Researcher: The target is bacterial thioredoxin: MGAVAELTGASFEQDVLKSEVPVLVDFWAPWCGPCRHIAPVVEELALENGESVKVAKVNIDDHPGIAESYGISSIPTLMVFKAGDVVERLVGVQPKQRMQEVLDAAKG

The starting binder is this nanobody: QVQLQESGGGLVEAGGSLRLSCLGSGLIISRSDTGWFRQAPGKEREFVASITAADGSTNYADSVKGRFTISRDNAKNTVYLQMSSLKPEDTAVYYCAGLHDGTRLVWGQGTQVTVSS

Predicted complex (target, then binder):
């Protein structure tokens, strides 16, 4: 449980924008080495936070429209959504503790 | 200025070969994950091939495996795409992309490849 869901255009609206809990979204691409480097950490966050948050990812090569809508010009980029709004944006590789801090703030 | 410049596109007969080049300026190829992408008219951009900065490992889309080879020449700050056994469906604008400083997306302007029957 807590697996990182891979989003599409339709599932982005339902699983992120209409979510009842905060959502951490990982904007990534398969050819991006740093994106692959943080992927296990993002998976750990998904498992450790249980149902209090959702954790998902968007492959920007497959969904350039979503990436453009949120101004993604660097990867990896993590965004925290709450009630349909972006409340945090972390660009580049970040420590796990920093990712957890922004999730905790969004829960409260 | 950080730039990627593609070259080497053109018209080629089916079954032929072509080598594309992607020259980095302000972006260091040996330190940047890079890849080739393509976009045919009316279609979404698709992944073609990538090469990882750290260990030089490569990956390919299924549609090009065995026909295309990505490589780099760090001394020339250049990434290449060697295309062989070209097919009309390979016709597209080919783009190179790279991660400047490991995170910032940089795209070239593209080079047209047209494969005639």
């Amino acid at each position: 449980m807590g697996a990182v869901a891979e989003l599409t255009g339709a599932s982005f609206e339902q699983d992120v924008l209409k979510s009842e809990v905060p959502v951490l979204v990982d904007f990534w691409a398969p050819w991006c080495g740093p994106c692959r480097h943080i992927a296990p950490v993002v998976e750990e966050l998904a498992l450790e936070n249980g149902e209090s948050v959702k954790v998902a990812k968007v492959n920007i090569d497959d969904h350039p429209g979503i990436a453009e809508s949120y101004g993604i010009s660097s990867i990896p980029t993590l965004m925290v959504f709450k009630a349909g709004d972006v409340v945090e944006r972390l660009v580049g590789v970040q420590p796990k503790q920093r990712m957890q801090e922004v999730l905790d703030a969004a829960k409260g | 200025q950080v730039q990627l410049q593609e070259s080497g596109g053109g018209l080629v007969e089916a079954g032929g070969s072509l080598r594309l080049s992607c020259l980095g300026s302000g972006l260091i190829i040996s330190r940047s994950d890079t890849g080739w992408f393509r976009q045919a008219p009316g279609k979404e951009r698709e992944f073609v091939a990538s090469i990882t900065a750290a260990d030089g490992s490569t990956n390919y889309a299924d549609s090009v495996k065995g026909r295309f080879t990505i490589s780099r020449d760090n001394a020339k700050n250049t990434v290449y795409l060697q295309m062989s056994s070209l097919k009309p469906e390979d016709t597209a604008v080919y783009y190179c992309a790279g991660l400047h400083d490991g995170t910032r997306l940089v795209w070239g302007q593209g080079t047209q490849v047209t494969v005639s029957s």

Modeller: None of these binders has been made or tested, so every structure and binding effect is a prediction.

Researcher: The first candidate carries G98D in CDR3, numbering sequentially along the chain. Is that beneficial, detrimental or neutral?

Modeller: Strongly detrimental, by prediction. Both glycine and aspartate only graze target Trp31, and binder Thr103 even gains packing against target Ile75, so the contacts don't explain the loss. A charged side chain may sit poorly beside the tryptophan ring. The starting design remains the parent.

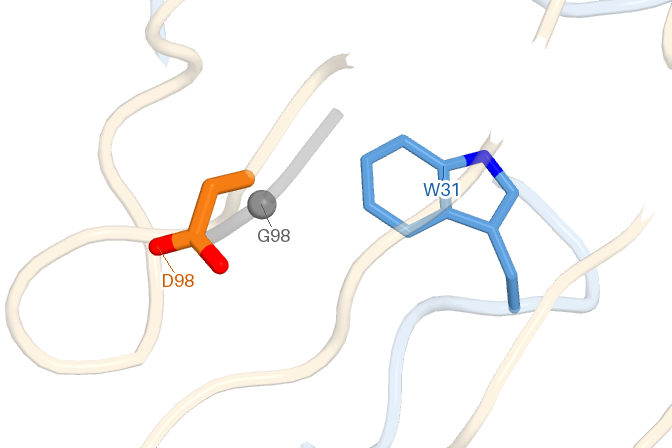
G98D beside target Trp31, with the old side chain gray, the new one orange and target residues blue. In every panel, a dashed line is a polar contact in that particular model; the text counts only contacts that most of the models share.

Researcher: With S50Q in CDR2 and G102T in CDR3, does it bind worse than the parent?

Modeller: Yes, it is predicted to bind far worse. In the parent, Ser50 rests against target Trp31, and Gly102 brushes target Pro34 and Ile75. The candidate has no reliable pose, so its contacts are unknown. Both mutations add bulk, but I can't divide the blame.

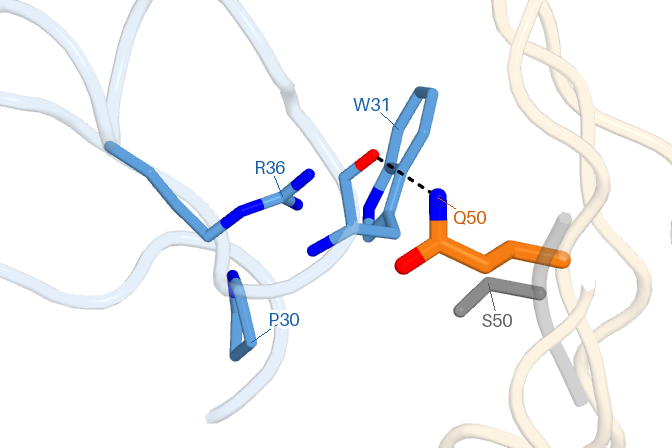
S50Q with target Pro30, Trp31 and Arg36.

Researcher: Do L99M and T103S, both in CDR3, affect binding?

Modeller: They seem to: predicted binding weakens sharply, and the binder's placement becomes uncertain. The parent's Leu99 packs against target Trp31, Cys32 and Ile75, while its Thr103 hydrogen-bonds to the backbone of that isoleucine. Methionine is more flexible than leucine and serine lacks threonine's methyl group, so either could loosen the fit.

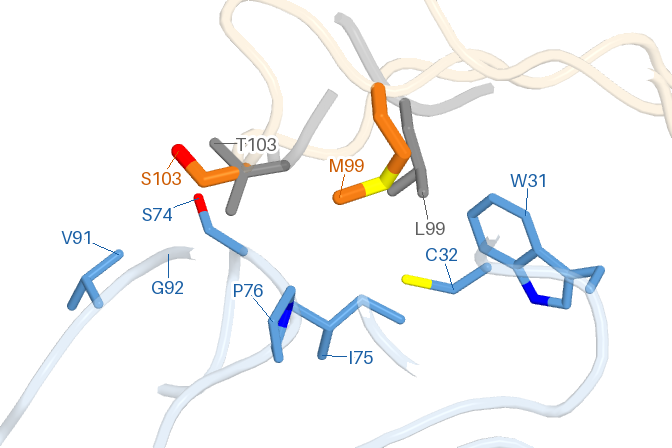
L99M and T103S among target residues including Trp31, Cys32, Ile75 and Pro76.

Researcher: Do T34I and G35A in CDR1, together with L99I, tighten or loosen the modelled complex?

Modeller: They tighten it, and this candidate becomes the parent. Binder Gly35 has no steady contact, whereas alanine's methyl group packs against target Trp31. Binder Ile34 only skims that ring, as threonine does, and Ile99 keeps leucine's partners, target Trp31, Cys32 and Ile75. The new nonpolar contact is a plausible cause, though no mutation is isolated.

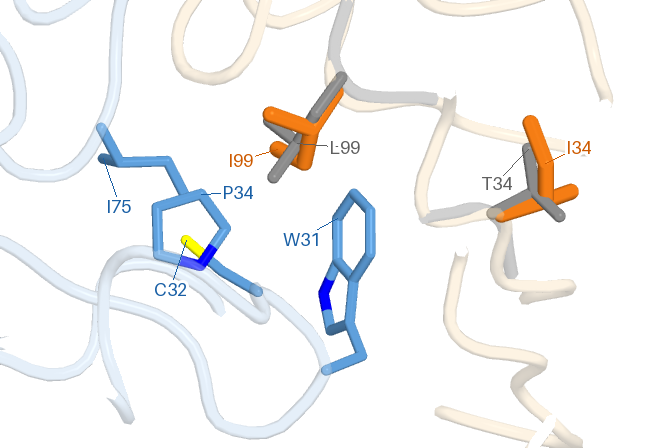
L99I and T34I with target Trp31, Cys32, Pro34 and Ile75.

Researcher: Is binding stronger or weaker with S50G and T103R?

Modeller: Much weaker in the prediction, with no dependable pose. Ser50 barely reaches target Trp31 in this parent, but Thr103 lies against target Ser74 and hydrogen-bonds to the backbone of Ile75. A long, charged arginine may not fit where the chains run so close, while glycine could make CDR2 floppier.

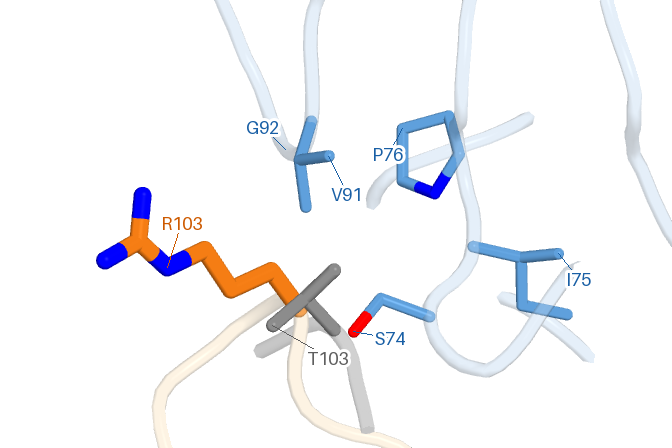
T103R near target Ser74, Ile75, Pro76, Val91 and Gly92.

Researcher: Do G102E and L105R, both in CDR3, damage the interface?

Modeller: Yes, predicted binding suffers badly, and no clear pose emerges. The parent's Leu105 packs against target Trp31, Ser73 and Ile75, and its backbone bonds to that of the serine. Its Gly102 lightly touches target Pro34, Ile75 and Pro76. Both mutations bring charge to largely nonpolar surfaces, which is probably costly.

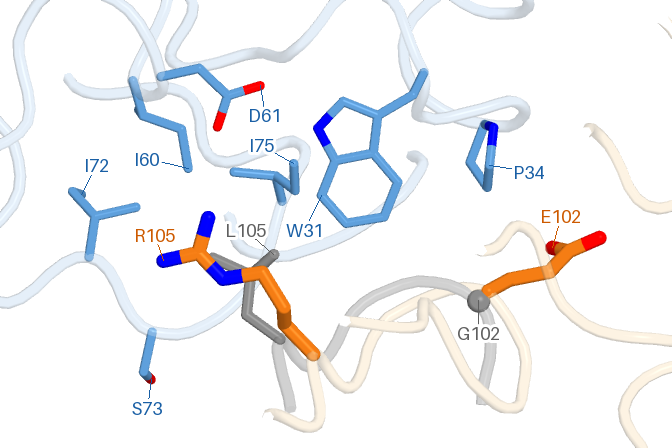
G102E and L105R with target residues including Trp31, Pro34, Ser73 and Ile75.

Researcher: How would you label G98R, R104P and L105D together?

Modeller: Very detrimental in the model, which cannot place the binder with confidence. In the parent, Gly98 grazes target Trp31, and Arg104 grazes target Ser73 and Ser74. Proline could distort the backbone between the hydrogen-bonding binder residues 103 and 105, aspartate gives up leucine's nonpolar surface, and arginine may crowd position 98. Any of these might suffice.

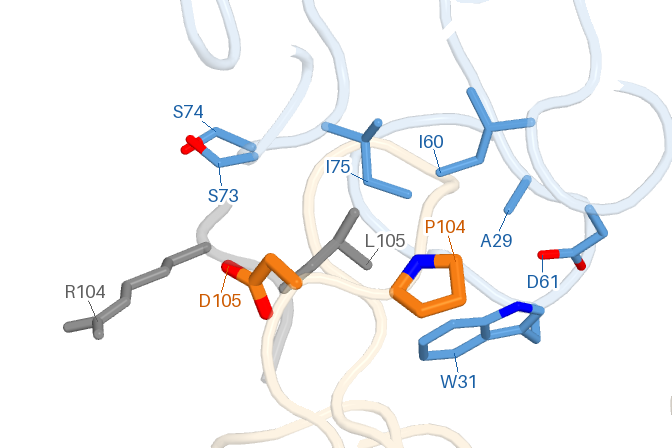
R104P and L105D laid onto the parent's pose, near target Trp31, Ser73, Ser74 and Ile75.

Researcher: Does S50Q on its own bind worse than the parent?

Modeller: Yes, it is expected to bind worse, though the drop is smaller than for the earlier pair containing it. Glutamine packs against target Trp31, which serine now hardly touches, so added contact is no guarantee of improvement. Perhaps the polar amide gives up water without finding a hydrogen-bond partner. Ser50 stays.

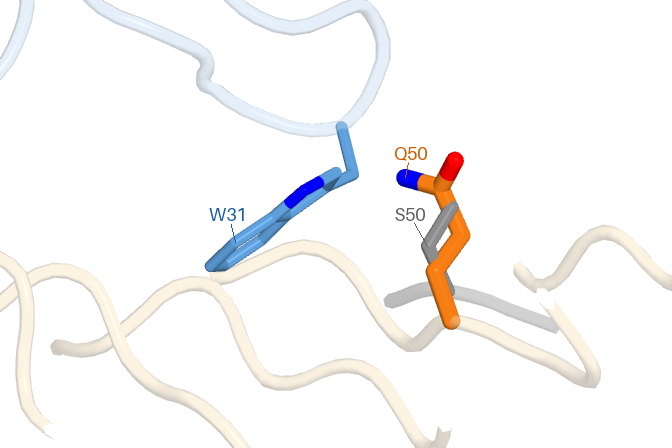
S50Q beside target Trp31.

Researcher: Does the CDR3 combination A97V, G98Y and G102K change binding?

Modeller: It appears to: computed binding falls steeply, leaving no trustworthy pose. The parent's Ala97 already sits against target Trp31, with Gly98 at the ring's margin and Gly102 near target Pro34. All three mutations enlarge small residues, so crowding is a reasonable guess.

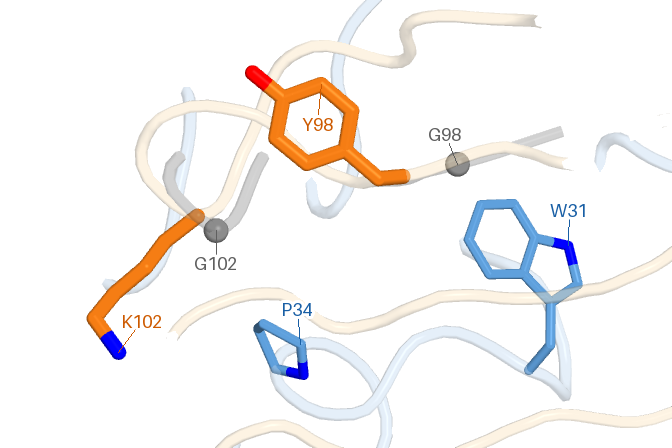
G98Y and G102K with target Trp31 and Pro34.

Researcher: In the model, do S50L, G98L and G102T make the complex tighter or looser?

Modeller: Far looser, with the pose unresolved. The parent's Ser50 and Gly98 only brush target Trp31, as Gly102 does the target's Pro34, Ile75 and Pro76. Leucine suits an aromatic neighbour chemically, but there may be no room for it at these positions.

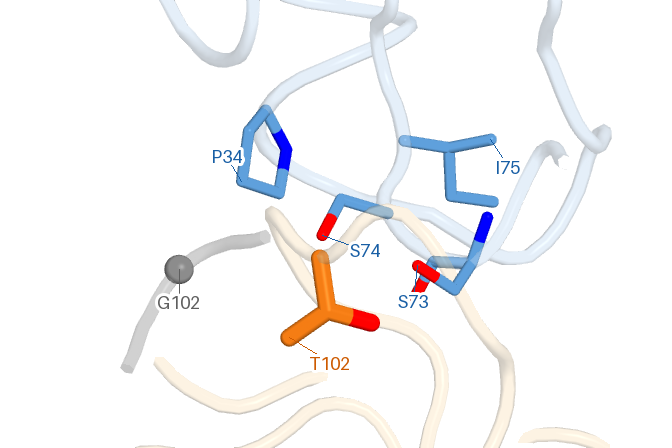
G102T laid onto the parent's pose, near target Pro34, Ser73, Ser74 and Ile75.

Researcher: Stronger or weaker for T52S, in CDR2?

Modeller: Stronger, by prediction, so Ser52 is carried into the new parent. Threonine and serine both make only glancing contact with target Arg36, which leaves the gain unexplained. Dropping the methyl group while keeping the hydroxyl might let the loop settle more comfortably.

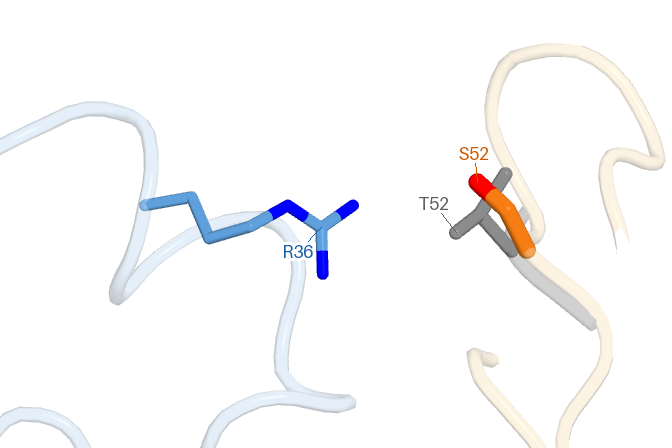
T52S beside target Arg36.

Researcher: Is the interface harmed by D33R in CDR1, combined with G102A and T103R?

Modeller: Yes, binding likely suffers greatly, and the model finds no convincing pose. Binder Asp33 packs against target Trp31 and hydrogen-bonds to the backbone of target Gly33, near the start of a helix, where negative charge is generally welcome. Arginine reverses that charge. The candidate also adds a methyl at binder position 102 and replaces Thr103, which lies along target Ser74 and Ile75, so the cause is uncertain.

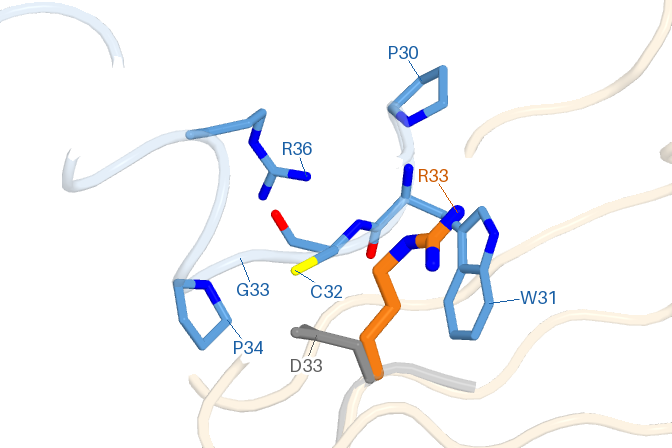
D33R laid onto the parent's pose, near target Trp31, Cys32, Gly33, Pro34 and Arg36.

Researcher: Are A35L, S52N and L105N beneficial, detrimental or neutral?

Modeller: The prediction is severely detrimental, without a settled pose. The parent's Ala35 and Leu105 both press on target Trp31, while its Ser52 just reaches target Arg36. Leucine may overfill alanine's space, and asparagine at 105 would put a polar group against nonpolar surface. The part played by Asn52 is unclear.

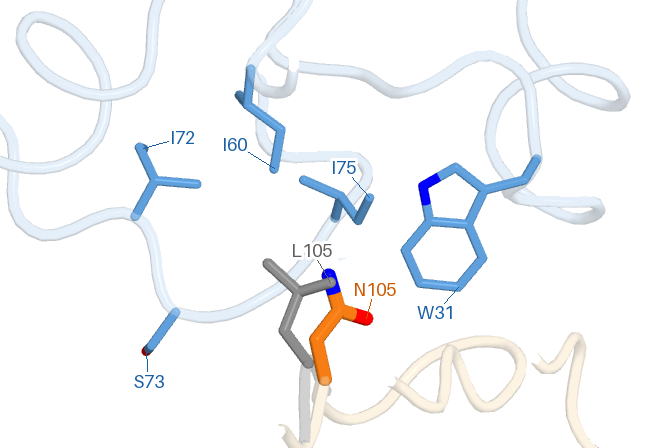
L105N laid onto the parent's pose, near target Trp31, Ile60, Ile72, Ser73 and Ile75.

Researcher: With H100D and G102Q in CDR3, is binding worse than the parent's?

Modeller: No, it is predicted to be better, and this becomes the parent. Neither histidine nor aspartate at 100 contacts the target steadily, and Gln102 loses glycine's faint contacts. Meanwhile, binder Thr103 gains packing against target Pro34 and a backbone hydrogen bond to target Ser74, as binder Leu105 stops packing against target Ser73 and Ile75. The pair may work by reshaping the loop. Position 102 evidently need not be glycine.

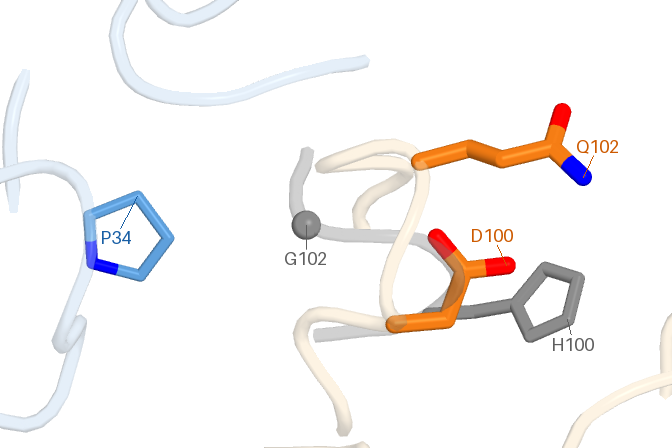
H100D and G102Q with target Pro34.

Researcher: Does G98S affect binding?

Modeller: It doesn't appear to: predicted binding is about the same, and the parent keeps Gly98. Serine skims target Trp31 just as glycine does. A small, neutral side chain seems tolerable here, whereas aspartate and the combinations with bulkier residues all fare poorly.

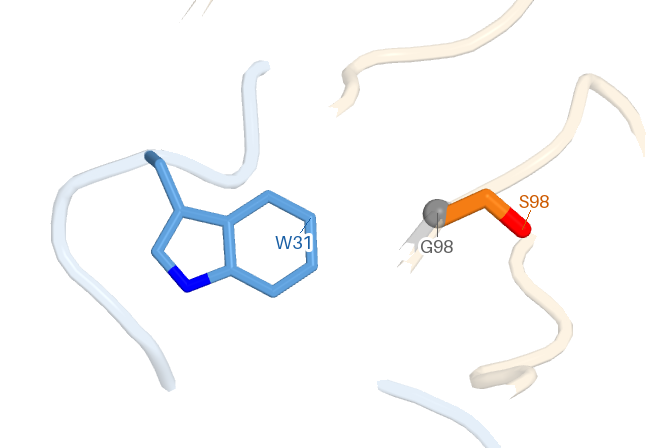
G98S beside target Trp31.

Researcher: Do D33T, I99W and L105V tighten or loosen the complex?

Modeller: They loosen the modelled complex greatly, and its pose is in doubt. The parent's Ile99 nestles among target Trp31, Cys32, Pro34 and Ile75, where tryptophan may be too large. Threonine removes the charge of binder Asp33 beside target Gly33, and valine may fall short of target Trp31, which Leu105 reaches. Their effects can't be separated.

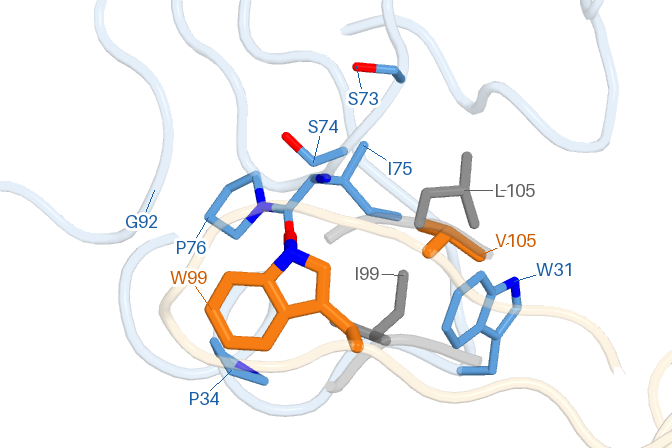
I99W and L105V among target residues including Trp31, Pro34, Ser73 and Ile75.

Researcher: Is a candidate with I99L, T103S and L105Q stronger or weaker?

Modeller: Far weaker, as computed. Leu99 keeps target Trp31, Cys32 and Ile75 but misses target Pro34. Ser103 retains the backbone bond to target Ile75, yet loses threonine's packing against target Pro34, Pro76 and Gly92 and its bond to Ser74. Gln105 still bonds to the backbone of target Ser73, but packs against target Ile75 instead of Trp31. Backbone pairing alone seems insufficient without the surrounding packing.

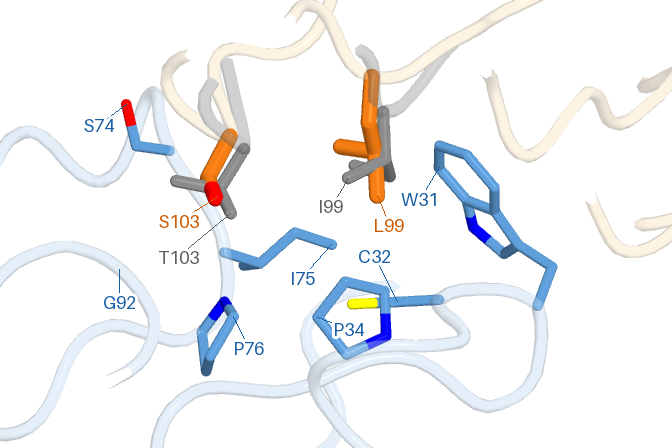
I99L and T103S among target residues including Trp31, Pro34, Ser74, Ile75 and Pro76.

Researcher: Which design comes out best overall?

Modeller: The one carrying T34I, G35A, T52S, L99I, H100D and G102Q. It has a confidently modelled interface and is predicted to bind far better than the starting nanobody.

Its sequence is: QVQLQESGGGLVEAGGSLRLSCLGSGLIISRSDIAWFRQAPGKEREFVASISAADGSTNYADSVKGRFTISRDNAKNTVYLQMSSLKPEDTAVYYCAGIDDQTRLVWGQGTQVTVSS

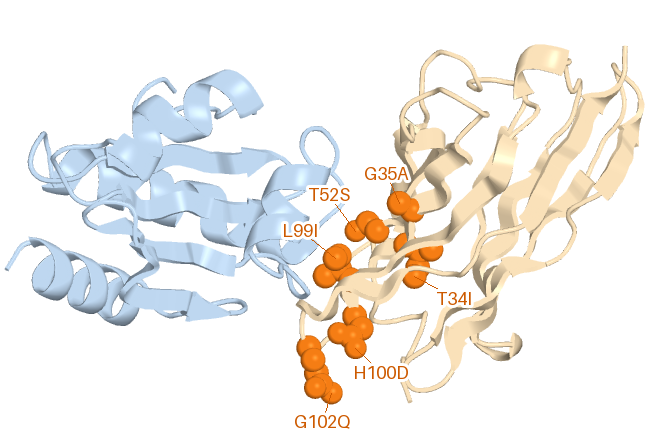
The whole final complex, with the target pale blue, the binder pale orange and the side chains that differ from the start as orange spheres.

Researcher: What does this target want from a binder?

Modeller: The predictions favor a close fit around target Trp31, supplied by the binder's small Ala35 and Ala97, its aliphatic Ile99 and Leu105, and its framework Phe37, which also meets target Asp61. They favor CDR3 pairing with the target backbone, binder Thr103 with Ile75 and binder Leu105 with Ser73, with that threonine also packing against target Pro34, Pro76 and Gly92. Binder Asp33 adds a hydrogen bond to target Gly33.

At the edges, the predictions favor serine at binder positions 50 and 52 and glycine or serine at 98, while the Asp100 and Gln102 pair helps without steady contact. They argue against aspartate at 98, glutamine at 50 and, more tentatively because the mutations come in groups, extra bulk around target Trp31, charged or polar replacements for binder Leu105, and swapping out binder Asp33 or Thr103.